Client: The target is a jacalin-type lectin domain-containing protein.

Target sequence: MPVKDTRVFGGNGGHPYELYPQNSDANVKLLEVWSGWGTKDCKDKWVLKGIGLTWTDGQHKELYNRIEDDDMYQTFHFPRDGSASWDLRSGARVDELKFKTKRGVPWVTGGSGGKEEHLADGALVGFHGKASDDIDSISMRYRV

Starting minibinder: VEVIDYNTPEAMRRRLERHLAVLRNSGSGSSEQRELEALVEAALASNDPDAMERALQAVEDLQ

This is the structural model for those sequences.
Amino acid sequence: MPVKDTRVFGGNGGHPYELYPQNSDANVKLLEVWSGWGTKDCKDKWVLKGIGLTWTDGQHKELYNRIEDDDMYQTFHFPRDGSASWDLRSGARVDELKFKTKRGVPWVTGGSGGKEEHLADGALVGFHGKASDDIDSISMRYRV
Amino acid sequence: VEVIDYNTPEAMRRRLERHLAVLRNSGSGSSEQRELEALVEAALASNDPDAMERALQAVEDLQ
């Protein structure tokens, strides 16, 4: 089953992270996202702060460095056919992540800053990018 | 910046606590949801890593 990676969207700050399954055939069954007020140059923007992934084989990885009481926490459980149309907003950070599944129900997390772009069409496998207190950048690995 | 990829008892407690908060917030009140809430609450109270792992699997398989 071939996978693809998007280019990296977002800013150049932060340190590398990878949220990929050890089993290359696993798909994401649970997505967790934290969002909240940015730091440093992004204090006036609501951005992604953390990401958690659980795969169909039970593996779990998460990245959420700066925990704030007023951060928002949202989850999505993917069906077996997790194909979706994914878009994001980004700038110096990842401002927004959104997708729409085959059933057509949109799911949105984050804020309204940055520039909107199409991310991918497919089923989520994982993410990599750079992060520190905020999620600075993201690349999506997906399966068609 | 650190990716957490292991299930220490503390990591499992944090995951269960946030799942429990989501379950309580959903507001459905179905018997299935109440049973799942009770399972998570019991796992947290027991401090038993095997019980916590089973509760995590149950919550994360929710559809």

Consultant: All structures here, and all verdicts on whether binding rises, falls or holds, are computed rather than measured.

Client: What do N7Y, S31P and L62P do to the binder in round 1?

Consultant: Computed binding goes down sharply, so the starting sequence remains the working design. Binder L62, in the C-terminal tail, originally rests against target H77 and makes a backbone hydrogen bond to it, while N7 and S31 have no steady contacts. The variant cannot be placed reliably. Prolines may distort the tail or helix 2, but no single change can be blamed.

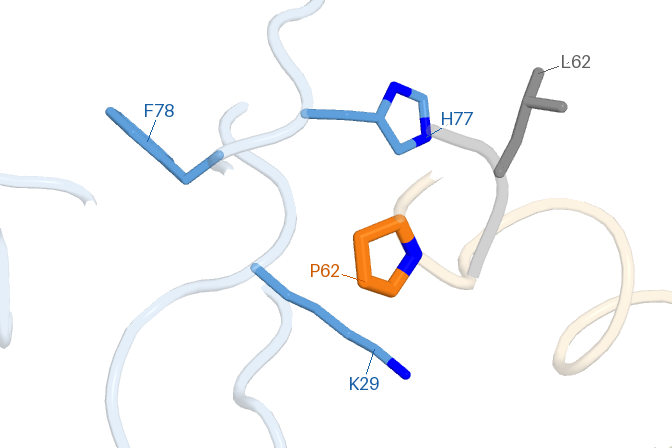
L62P overlaid on the earlier pose, with the old side chain gray, the new one orange and target K29, H77 and F78 blue. Here and below, any dashes link polar atoms that lie close in one sampled model; a bond that most other predictions lack is treated as absent in the text.

Client: Round 2 tries Y6G in the N-terminal loop.

Consultant: The modelled interaction gets much stronger, and this becomes the working design. The tyrosine has no steady partner, whereas glycine pairs its backbone with that of target H60. Binder N7 also gains hydrogen bonds to the backbone of target G58 and H60, though a few other loop contacts disappear. Glycine's flexibility probably lets the loop settle along this target strand.

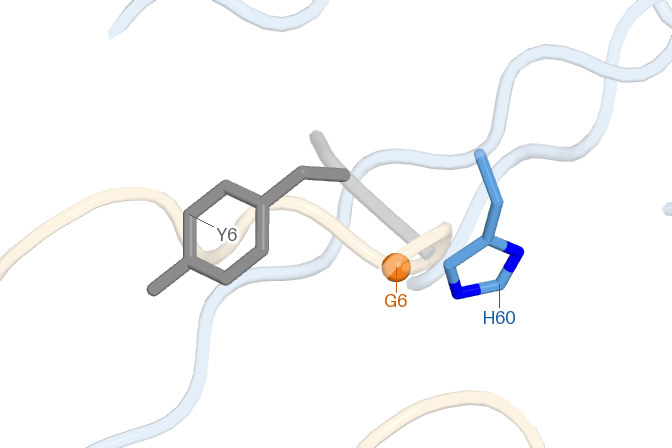
Y6G beside target H60, with the old binder overlaid on the new pose.

Client: What about I4L, N7R and L36A in round 3?

Consultant: The modelled interface deteriorates, and the changes are dropped. Binder L4 keeps the backbone pairing with target E62 but lacks isoleucine's packing against E62 and Y64. Binder R7 loses asparagine's hydrogen bonds, and position 36, in helix 2, makes no steady contact either way. Either loss in the loop could contribute.

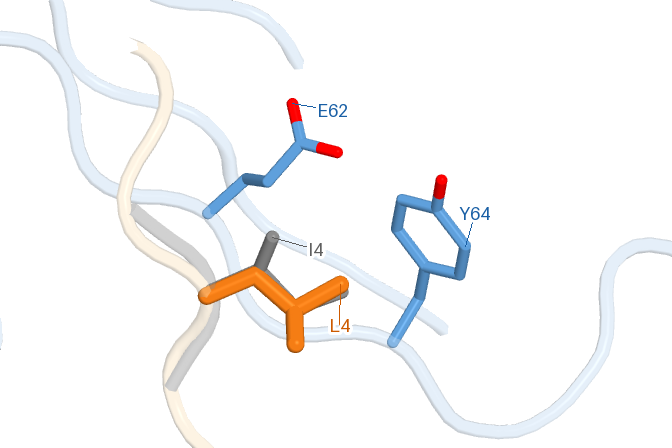
I4L near target E62 and Y64.

Client: Round 4 combines I4K, R18Y and E60I.

Consultant: The set is predicted to be very damaging and is discarded. In the working design, R18 on helix 1 forms salt bridges with target E32 and E62 and lies against W34 and Y73. Binder E60, on helix 3, touches target L30 and T54. Both sites change along with the loop's I4, and without a dependable pose the cause stays open.

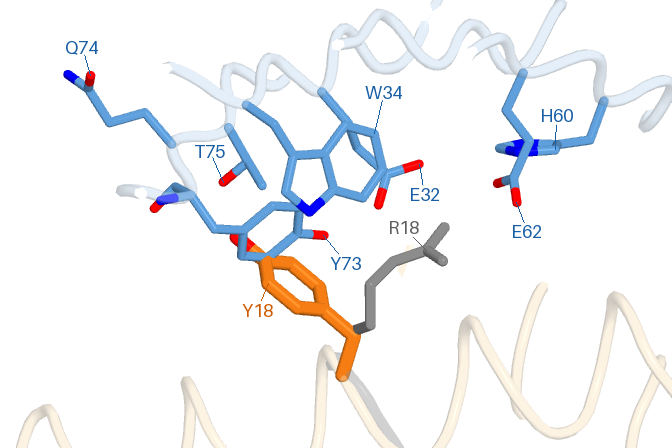
R18Y overlaid on the earlier pose, near target E32, W34, E62 and Y73.

Client: And R14K, E37I and E60A in round 5?

Consultant: Computed binding goes down, so the working design stands. Binder A60 keeps contact with target L30 and adds backbone hydrogen bonds to T75 and H77. However, the binder shifts, and its V1 and V3 lose some packing. Neither K14 on helix 1 nor I37 on helix 2 holds on to the target. The looser N-terminus may be the cost.

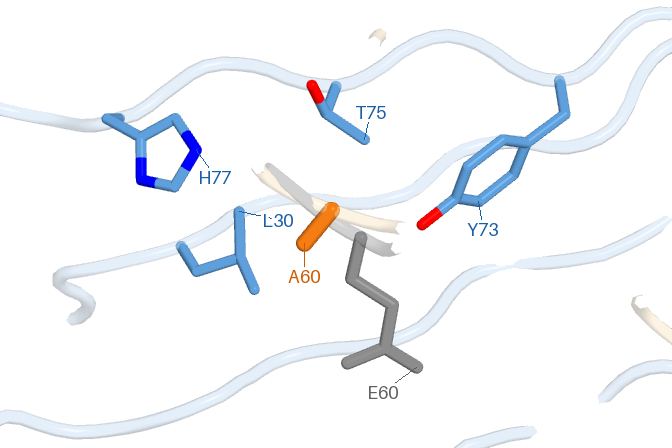
E60A near target L30, Y73, T75 and H77, with the old binder overlaid on the new pose.

Client: Round 6 brings E2K, I4L and E60A together.

Consultant: The modelled interface improves, and all three enter the working design. Binder A60 now sits against target K29 and L30, and both it and binder L62 gain backbone hydrogen bonds to target H77. Position 2 still only grazes the target, and L4 keeps its backbone pairing. A small residue may help seat the end of helix 3, but E60A and I4L each also appear in a weaker variant, so the credit belongs to the combination.

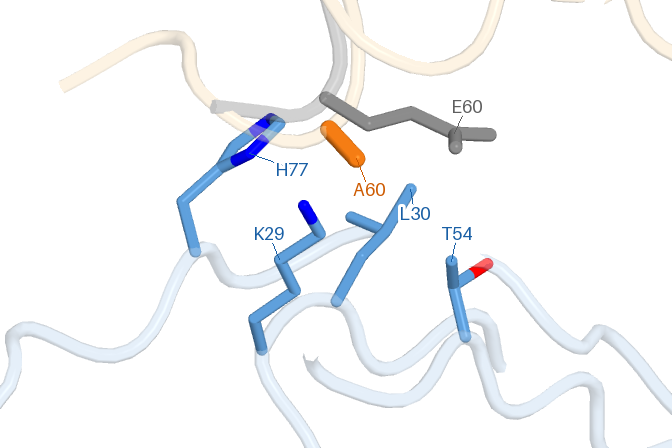
E60A among target K29, L30, T54 and H77.

Client: How does R13V fare in round 7?

Consultant: It is predicted to be harmless, but is not adopted. Neither residue at this helix 1 position steadily engages the target. Neighbouring R14 loses its salt bridge to target E62, which suggests that bridge is dispensable.

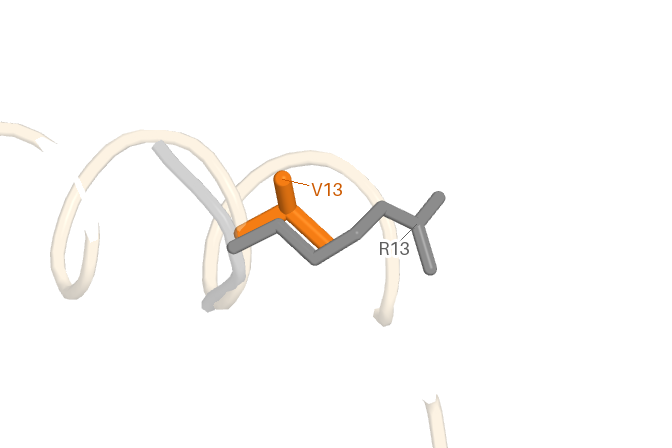
R13V, with no target residue close enough to draw.

Client: Round 8 has L4R, R14K and R24K.

Consultant: Computed binding stays about level, and the working design is unchanged. Binder R4 retains the backbone pairing with target E62 and adds packing and a hydrogen bond to Y64. On helix 1, K14 gives up the salt bridge, and position 24 remains unengaged. At position 4, the backbone seems to matter more than the side chain.

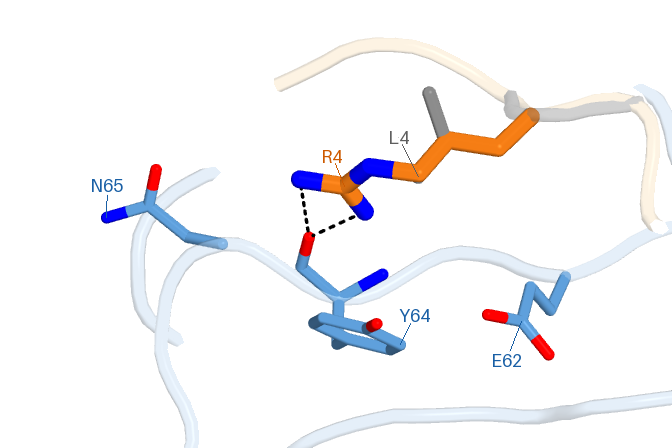
L4R beside target E62, Y64 and N65.

Client: What happens with R18M, Q57S and Q63R in round 9?

Consultant: They are predicted to be tolerated, though none is kept. Methionine loses both of R18's salt bridges yet still lies against target W34 and Y73, so covering those rings may matter more than charge. Binder positions 57 and 63, toward the C-terminus, lose only glancing contacts. The hydrogen bonds from binder G6 and N7 also vanish, and the contacts don't explain why that costs so little.

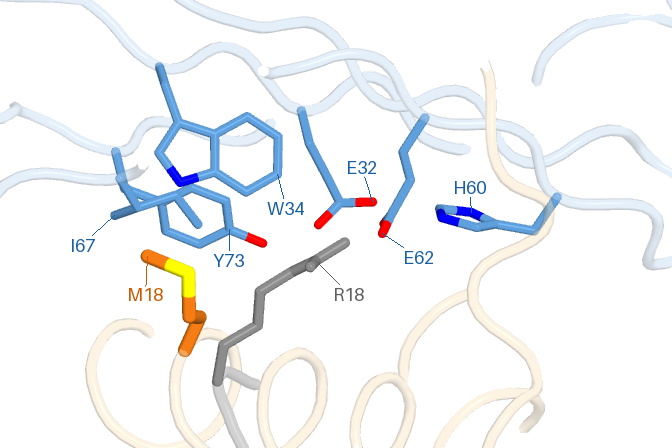
R18M near target E32, W34, E62 and Y73.

Client: Round 10 tries V3N, N7H and R15Y.

Consultant: The modelled interaction gets far weaker, and the set is rejected. In the working design, V3 nestles against target Y17, L19 and K61, while R15 on helix 1 hydrogen-bonds to target T54 and H60. The variant sits differently, with all three new residues along the target stretch from D69 to Q74. Losing a hydrophobic anchor together with the polar contacts of N7 and R15 plausibly undoes the original fit.

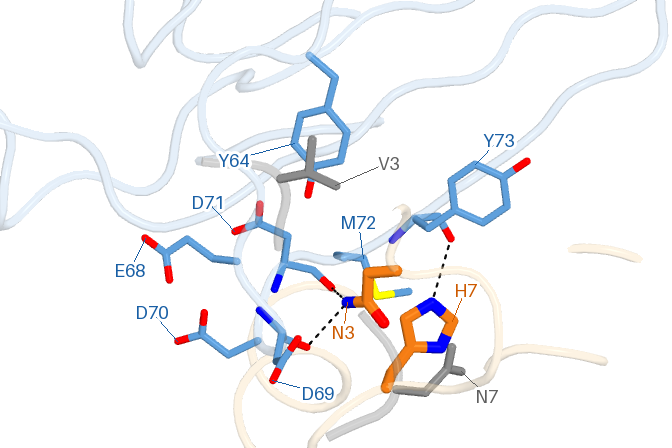
V3N and N7H near target D69, D71, M72 and Y73, with the old binder overlaid on the new pose.

Client: And R15Q alone, in round 11?

Consultant: That change is predicted to be harmful, so arginine stays. Glutamine still touches target H60 but loses the hydrogen bonds to T54 and H60, and binder N7 loses its bonds too. Arginine's reach and multiple hydrogen-bond donors probably suit this site.

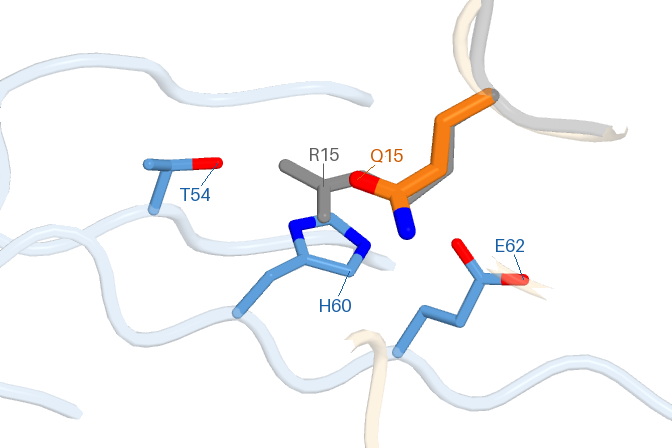
R15Q beside target T54, H60 and E62.

Client: Round 12 makes V22M in helix 1.

Consultant: The modelled interface is about as good as before, and valine is retained. Methionine keeps the contact with target Y73 and extends to T75, apparently without benefit.

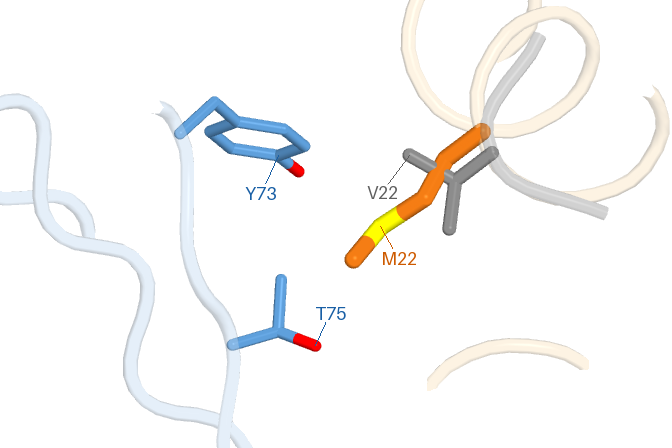
V22M near target Y73 and T75.

Client: What does K2D do in round 13?

Consultant: Computed binding hardly moves, and K2 stays. Both residues merely brush the target around E62 and L63. Since reversing the charge matters so little, the lysine's charge is unlikely to explain round 6.

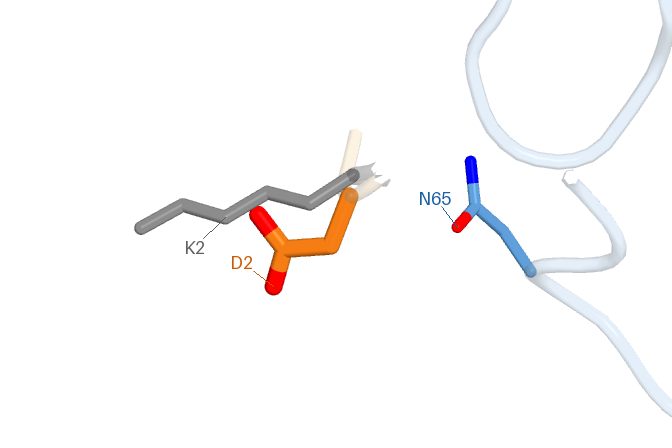
K2D beside target N65.

Client: Round 14 combines V3R, R18V and L62Q.

Consultant: The modelled interface deteriorates severely, and nothing carries forward. No trustworthy pose emerges. Arginine puts a charge where binder V3 meets target Y17 and L19, and valine at 18 may be too short to cover target W34 and Y73. The tail residue bonded to target H77 changes too, so the effects cannot be separated.

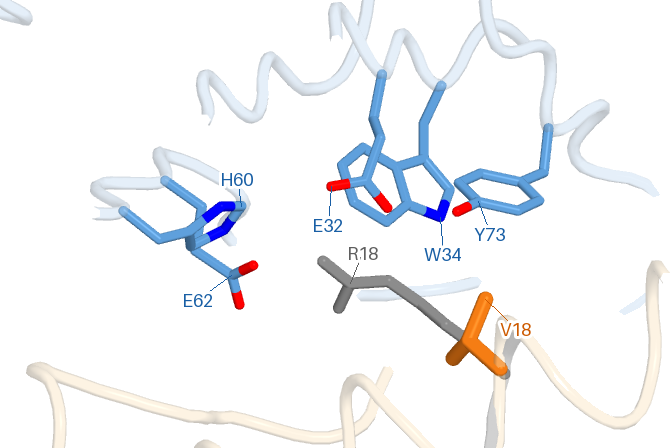
R18V overlaid on the earlier pose, near target E32, W34, E62 and Y73.

Client: How about R18E, V59M and L62I in round 15?

Consultant: Computed binding goes down steeply, leaving the working design in place. Glutamate at 18 would face acidic target E32 and E62, so repulsion is a reasonable guess. But the variant's placement is uncertain, and the other two changes, both near target H77, may contribute.

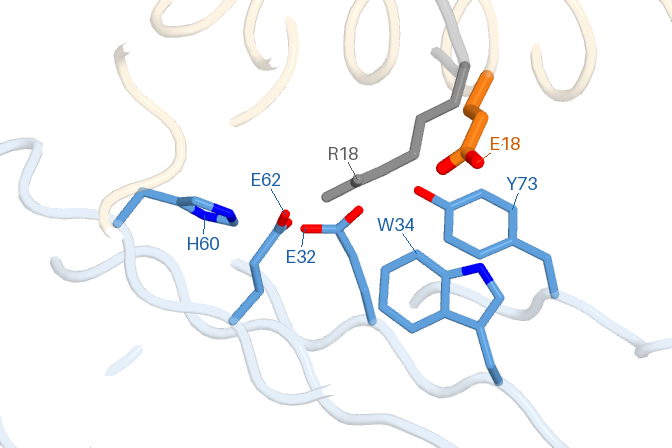
R18E with target E32, W34, H60, E62 and Y73.

Client: Round 16 tries L4I, D5L and G6Y in the N-terminal loop.

Consultant: The modelled interaction gets weaker, and the changes are set aside. Binder positions 4 and 6 lose their backbone pairing with target E62 and H60, while position 5 stays marginal. This fits the idea that tyrosine at 6 hinders the loop's approach, though it isn't isolated here.

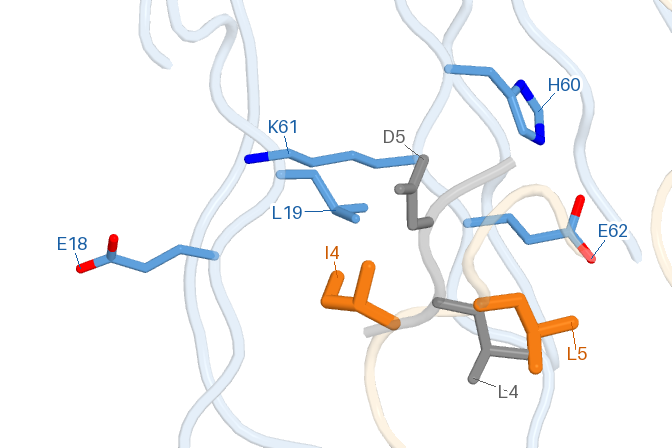
L4I and D5L near target L19, H60, K61 and E62.

Client: Which design comes out best?

Consultant: The one from round 6, carrying E2K, I4L, Y6G and E60A. Its predicted binding is far stronger than the starting design's, and its interface is modelled with confidence.

Final sequence: VKVLDGNTPEAMRRRLERHLAVLRNSGSGSSEQRELEALVEAALASNDPDAMERALQAVADLQ

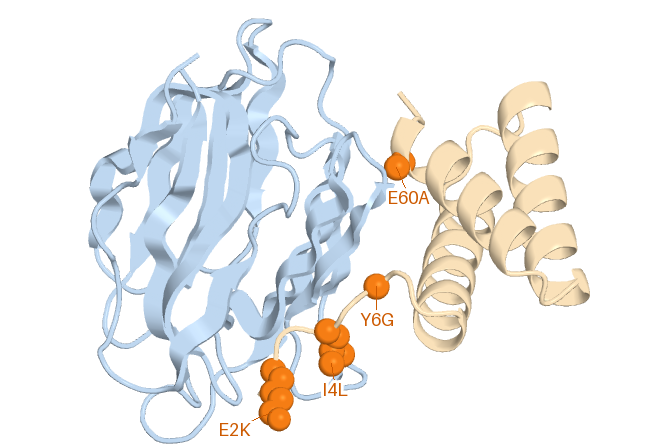
The final complex, with the target pale blue, the binder pale orange and side chains that differ from the start as orange spheres.

Client: So what does this target want from a binder?

Consultant: The predictions favor an N-terminal loop whose backbone pairs with target H60 and E62. Glycine at binder position 6 is the clearest gain, accompanied by small hydrophobic residues at 1 and 3 and a hydrogen-bonding asparagine at 7.

On helix 1, they favor arginine at 15 to reach target T54 and H60, and a long, flexible side chain at 18, arginine or methionine, over target W34 and Y73. Valine is enough at 22. At the other end, the favored design has alanine at 60, an aspartate at 61 pairing with target K29, and backbone bonds to target H77. Binder positions 2 and 13 appear permissive.

The predictions argue against tyrosine at 6 and glutamine at 15. More tentatively, since these come only in combinations, they disfavor polar residues at 3, replacing N7, proline at 62, and acidic, short or aromatic residues at 18.